Edits to a minibinder against a YCII-related domain-containing protein

The target is a YCII-related domain-containing protein from the Terrabacteria group, possibly a single domain of it.

Target sequence: MKYALLIYAAPGTSPLPDAELGEAWVAYGRSAKQAGILLGAEQLAGADTATSVRVRGGERLLTDGPFLETKEHLLGFFLIDVPDLDTALEWAARMPNTAYGVTEVRAVRTGTRWQAALA

Starting binder sequence: SEEEFKAIAKRLNKFIFPLSSKEVRKKLSKKKWEKIAKTVDKLIEELEKLAVTEAEKAEAEFFRALFKVIKAARAQ

All structures and binding outcomes here are model predictions, and experiments might show something different.

1. With Q76→W, the binder likely ranked below the starting design, the best so far. Q76, the binder's last residue, had hydrogen-bonded to the backbone of target T13 and S14 and rested against P15. Tryptophan only grazed that loop, from G12 to P15. Its bulky ring was probably a poor match for exposed backbone that a flexible amide could reach.

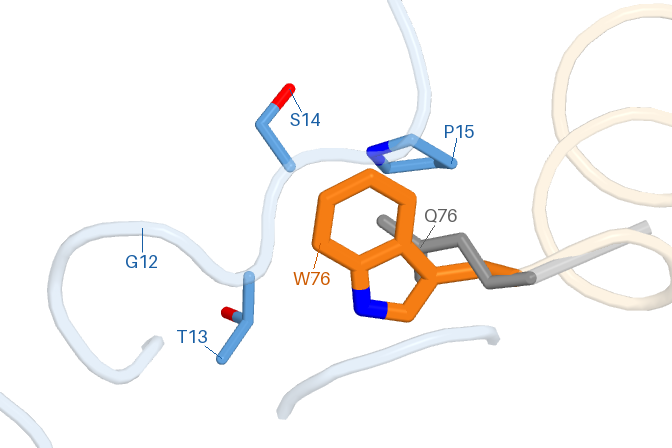
Q76→W beside target G12, T13, S14 and P15, with the old side chain in gray, the new one in orange and target residues in blue. In every panel, a dashed line is a polar contact in that particular model; the text counts only contacts that most of the models share.

2. Given E54→M, the variant was expected to fall short of the best design so far. Both side chains, on binder helix 4, merely brushed target Q34, so the hydrophobic methionine found nothing new to cover. Binder E59 also lost its hydrogen bond to target S31, which suggests an indirect cost.

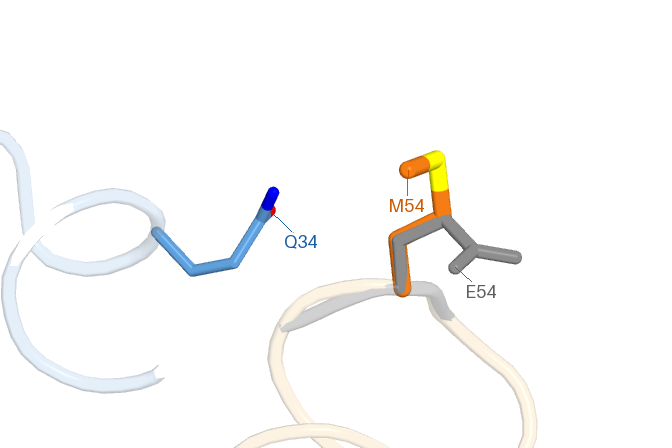
E54→M with target Q34.

3. The modelled interaction of the E59→Y variant was far weaker than that of the best design so far. E59, on helix 4, had formed a salt bridge with target R94 and a hydrogen bond with S31. Tyrosine lay against R94 and hydrogen-bonded to it, but apparently a neutral ring could not replace a negative charge beside this arginine.

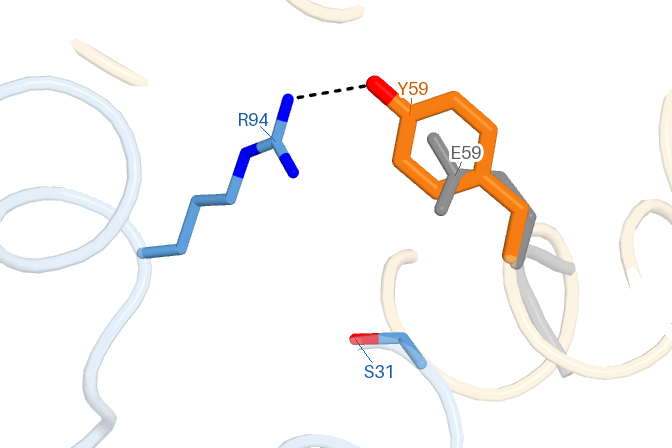
E59→Y with target S31 and R94.

4. Modelled next was R25→S, which appeared to impair binding. From binder helix 2, R25 had reached across to donate a hydrogen bond to the backbone of target A99. Serine made no lasting contact with the target. It can donate hydrogen bonds too, but was presumably too short to span the gap.

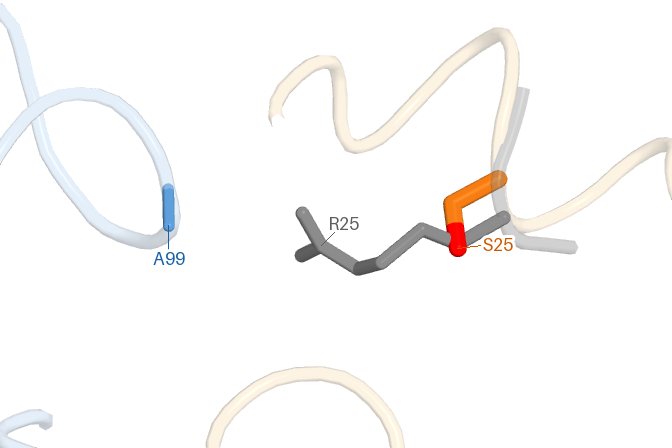
R25→S with target A99.

5. With F62→N, the binder was predicted to rank above the best design so far, and the edit was carried forward. F62, in the middle of helix 4, had sat against target Y28, S31 and R94. Asparagine stayed against Y28 and S31 and hydrogen-bonded to R94, including its backbone, so a compact amide seemed to suit this partly polar site. Elsewhere, binder S20 gained packing and a hydrogen bond with target T98, and binder A55 settled against Q34. The gain came even though E59 lost its hydrogen bond to S31 and Q76 lost those to the target loop.

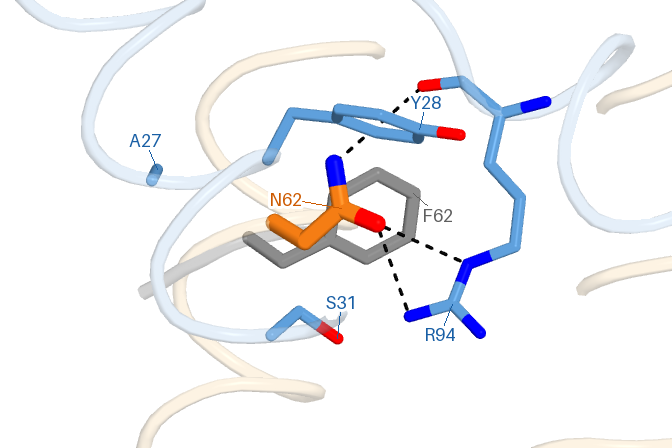
F62→N among target A27, Y28, S31 and R94.

6. Given A73→K, predicted binding fell far short of the best design so far. A73, near the end of helix 4, had nestled against target P15. The lysine variant could not be placed reliably on the target, so its contacts are unknown. A long, charged side chain may simply not have fitted where a methyl group had been.

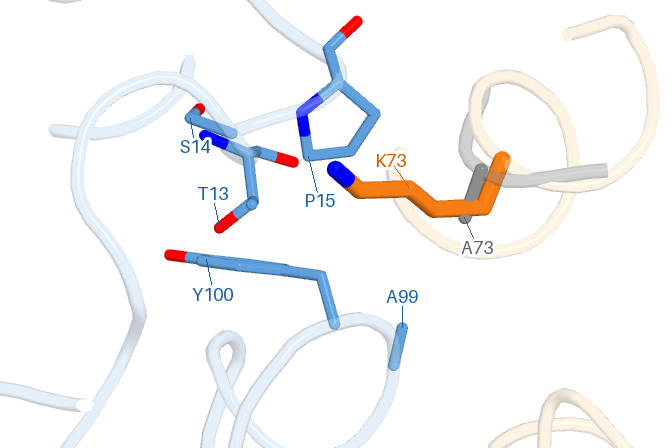
A73→K, with the variant laid onto the earlier design's pose beside target T13, S14, P15, A99 and Y100.

7. The A72→L variant's computed interaction lost a great deal of strength against the best design so far. Binder A72 had lain against target P15 and L16, and leucine touched the same residues, so the contacts alone did not explain the drop. Leucine suits such nonpolar neighbours chemically, but its bulk may have kept helix 4 from sitting close to the loop.

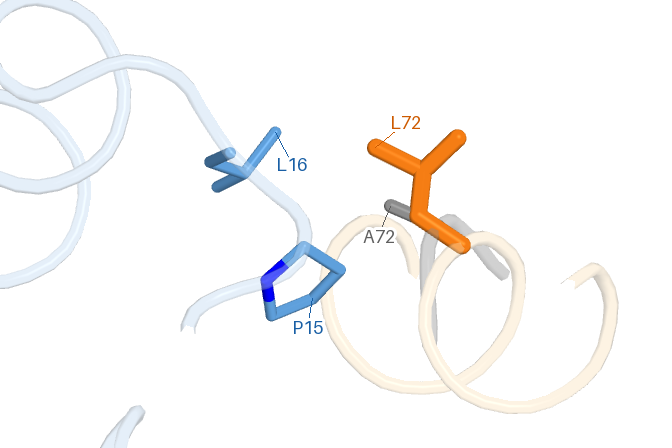
A72→L against target P15 and L16.

8. The model of E59→K pointed to greatly impaired binding. In the best design so far, binder E59 rested against target R94, though without a steady salt bridge. With lysine, no dependable bound arrangement emerged. Repulsion from the arginine is a plausible cause, and together with the tyrosine result it suggests that the negative charge mattered here.

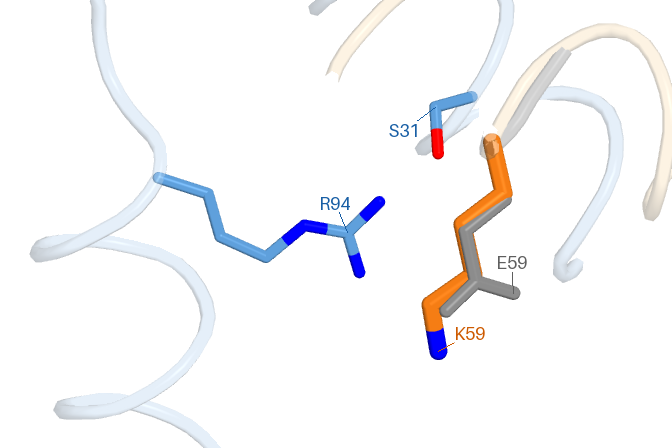
E59→K, with the variant laid onto the earlier design's pose beside target S31 and R94.

9. With A72→K, the binder likely ranked below the best design so far. Lysine kept alanine's contacts with target P15 and L16, as leucine had, but the predicted loss was smaller. Both results fit a cramped position, where a flexible, unbranched chain could bend away more easily than a branched one.

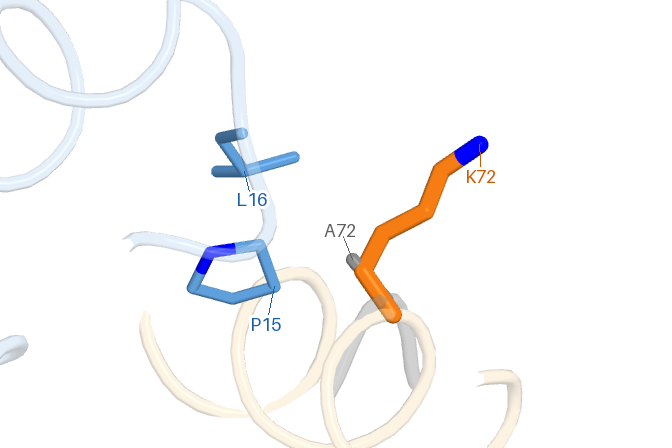
A72→K against target P15 and L16.

10. Given A73→G, the variant was expected to bind less well than the best design so far. Without the alanine methyl group, this binder position hardly reached target P15. Glycine also tends to destabilize helices. Taken with the lysine result, this suggested that the position needed a side chain, but a small one.

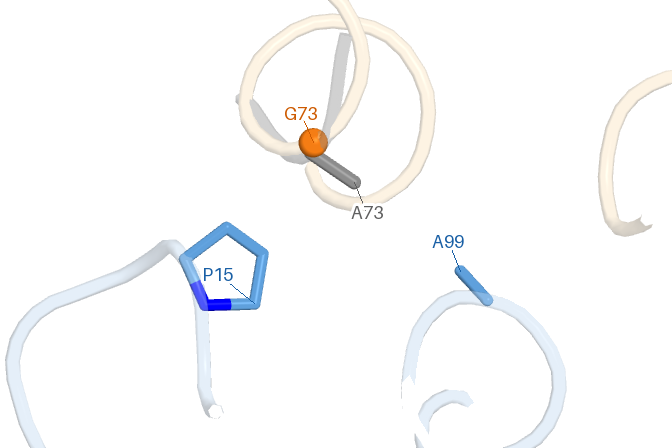
A73→G near target P15 and A99.

11. The P18→A variant's predicted interaction gained strength over the best design so far, and the edit was kept. Neither residue, on binder helix 1, had a lasting contact with the target, although binder L66 now lay against target P96. Proline lacks the backbone NH used in helical hydrogen bonding, so alanine may have let helix 1 settle differently, helping the interface indirectly.

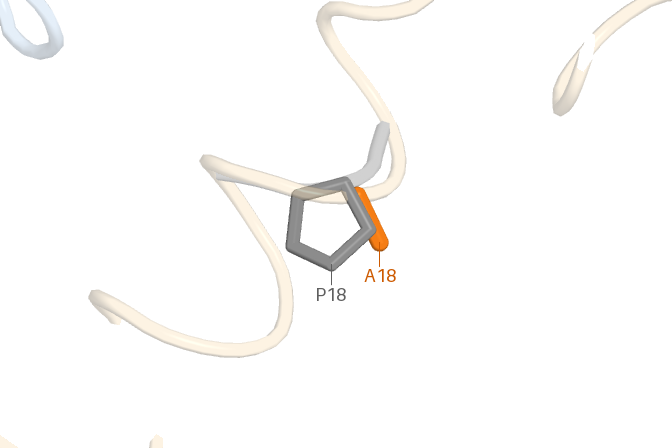
P18→A, with no target residue close enough to be drawn.

12. When F17→L was modelled, binding appeared essentially unaffected, and the edit was not kept. F17, on binder helix 1, had rested on target E90 and A93, whereas leucine only skimmed A93. The ring's extra contact evidently contributed little in this design.

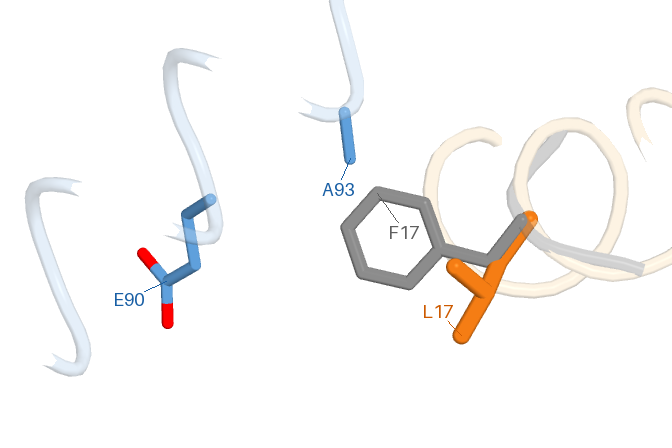
F17→L with target E90 and A93.

13. With E46→T, the binder likely ranked alongside the best design so far, which stayed unchanged. Position 46, on binder helix 3, made no sustained contact with the target as either residue. Binder L66 lost its contact with target P96 at no apparent cost, so that contact was probably not the main reason alanine had helped at position 18.

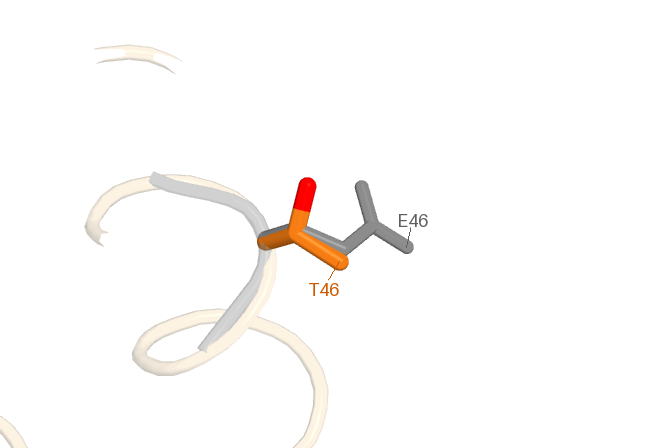
E46→T, with no target residue near enough to be shown.

14. Given Q76→S, the variant was expected to roughly equal the best design so far, and it was not carried forward. Binder Q76 had by now lost its backbone hydrogen bonds and simply leaned on target P15, which serine hardly touched. A small polar residue thus seemed acceptable at the terminus. The earlier cost of tryptophan could have reflected its bulk, or the hydrogen bonds that were still there to lose.

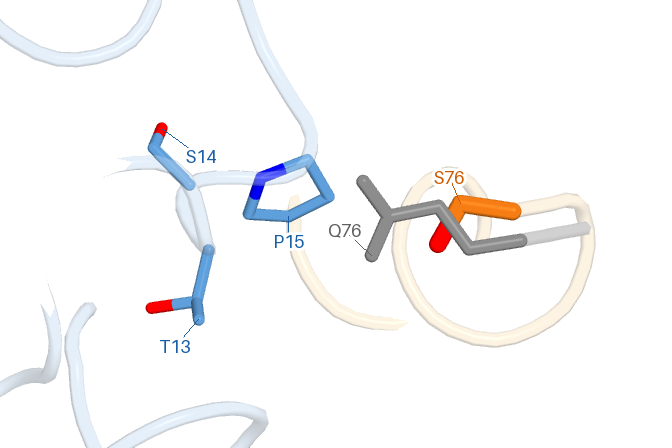
Q76→S beside target T13, S14 and P15.

15. The computed interaction of the N62→Q variant lost strength against the best design so far. Glutamine lay against target Y28, S31 and R94, but hydrogen-bonded to S31 in place of asparagine's bond to the R94 backbone. Also lost were binder S20's hydrogen bond to T98, F63's packing on R94 and L66's on P96. The same amide on a chain one carbon longer seems to have disturbed the surrounding fit.

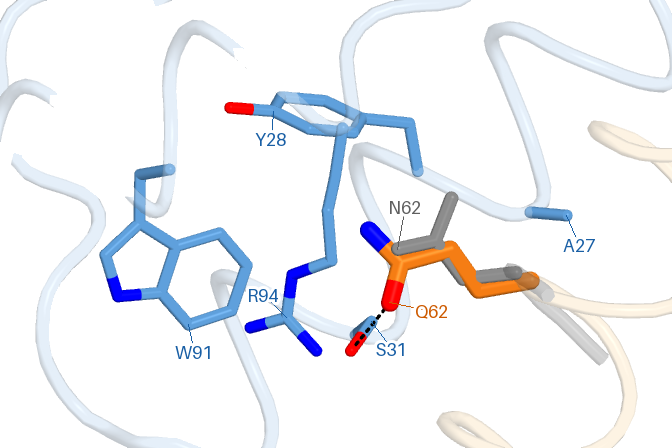
N62→Q among target A27, Y28, S31, W91 and R94.

16. Modelling L66→A suggested enhanced binding, and the edit was carried forward. L66, on helix 4, had touched target R94 and P96, while alanine touched only R94. Helix 1 made new contacts, with binder N13 on target E90, I16 on R94 and F17 on L89. Binder S20 let go of T98, and N62 lost its hydrogen bond to the R94 backbone. Removing bulk may have let helix 1 lie closer to the target, outweighing those losses.

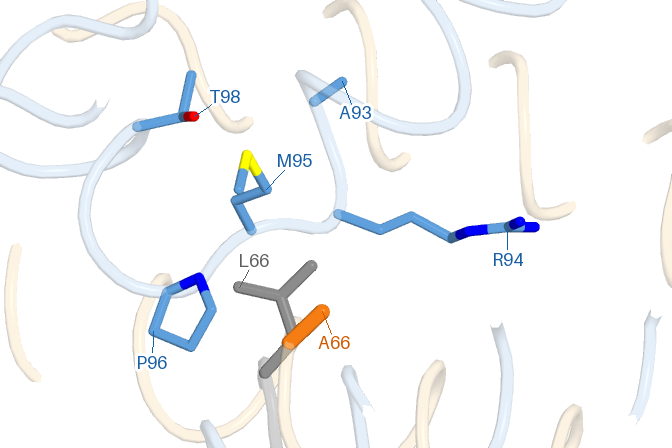
L66→A beside target A93, R94, M95, P96 and T98.

17. With A73→N, the binder was predicted to rank below the best design so far. Binder A73 now sat against target P15 and A99. Asparagine touched P15 and Y100 and hydrogen-bonded to the A99 backbone, and binder V69 gained contact with P15. These additions did not pay off, perhaps because a larger, polar group was costly to bury in a spot that fitted a methyl.

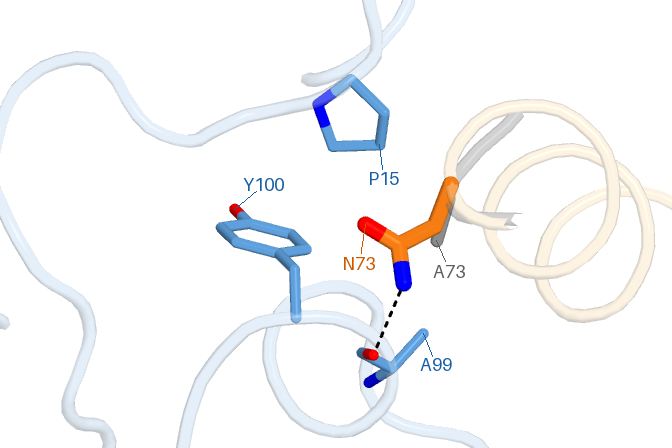
A73→N with target P15, A99 and Y100.

18. Given N62→T, the variant was expected to fall short of the best design so far. Binder N62 had packed against target Y28, S31 and R94. Threonine kept Y28 and R94 and hydrogen-bonded to the A27 backbone, but left S31, and binder E59 lost the salt bridge it had regained with R94. Since phenylalanine and glutamine also fared worse, asparagine's particular size and shape probably mattered more than any single hydrogen bond.

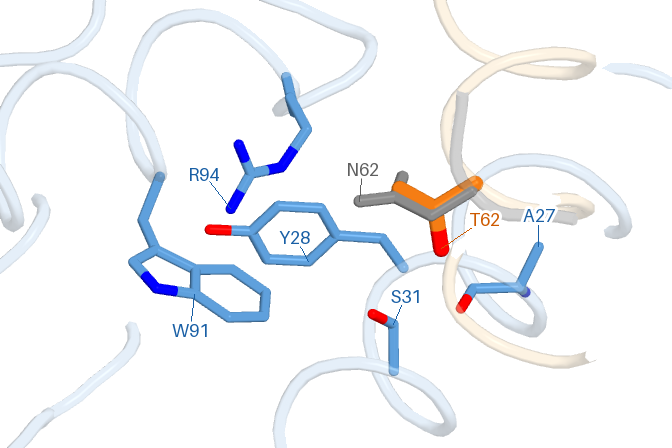
N62→T among target A27, Y28, S31, W91 and R94.

The best design overall combined F62→N, P18→A and L66→A. It was predicted to bind far better than the start, and its interface was modelled with confidence.

Final binder sequence: SEEEFKAIAKRLNKFIFALSSKEVRKKLSKKKWEKIAKTVDKLIEELEKLAVTEAEKAEAENFRAAFKVIKAARAQ

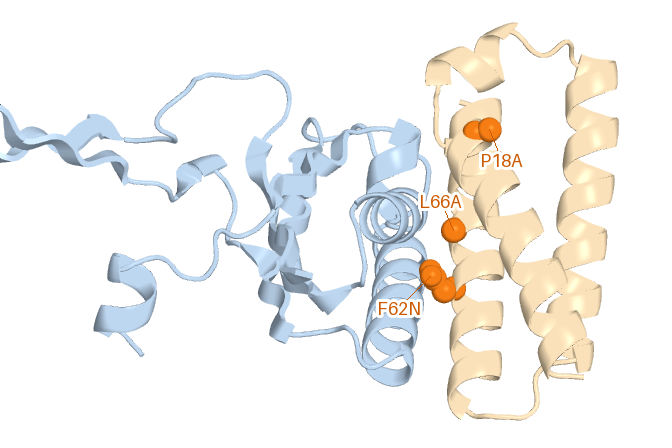
The whole final complex, with the target in pale blue, the binder in pale orange and the side chains that differ from the start as orange spheres.

For this target, the predictions favor a binder whose helix 4 lies close against the surface. Target R94 was the hub, pairing with binder E59 and touching I16, N62, F63 and A66. The favored residues there were glutamate at 59, asparagine at 62 and alanine in place of leucine at 66. Alanine was also preferred at binder 72 and 73, facing target P15, L16 and A99, as was a long hydrogen-bond donor, arginine, at 25 to reach the A99 backbone. Binder E61 and K68 formed salt bridges with target R30 and E20, while A55, A58, A65 and V69 added packing, though none of these positions was varied.

The predictions argue against a neutral ring or positive charge at binder 59, larger side chains at 72 or 73, glycine at 73, serine at 25, methionine at 54, tryptophan at 76 and proline at 18. Modest changes at 17, 46 and 76 were tolerated. A new hydrogen bond was not enough by itself, and close fit with matched charges appeared to count for more.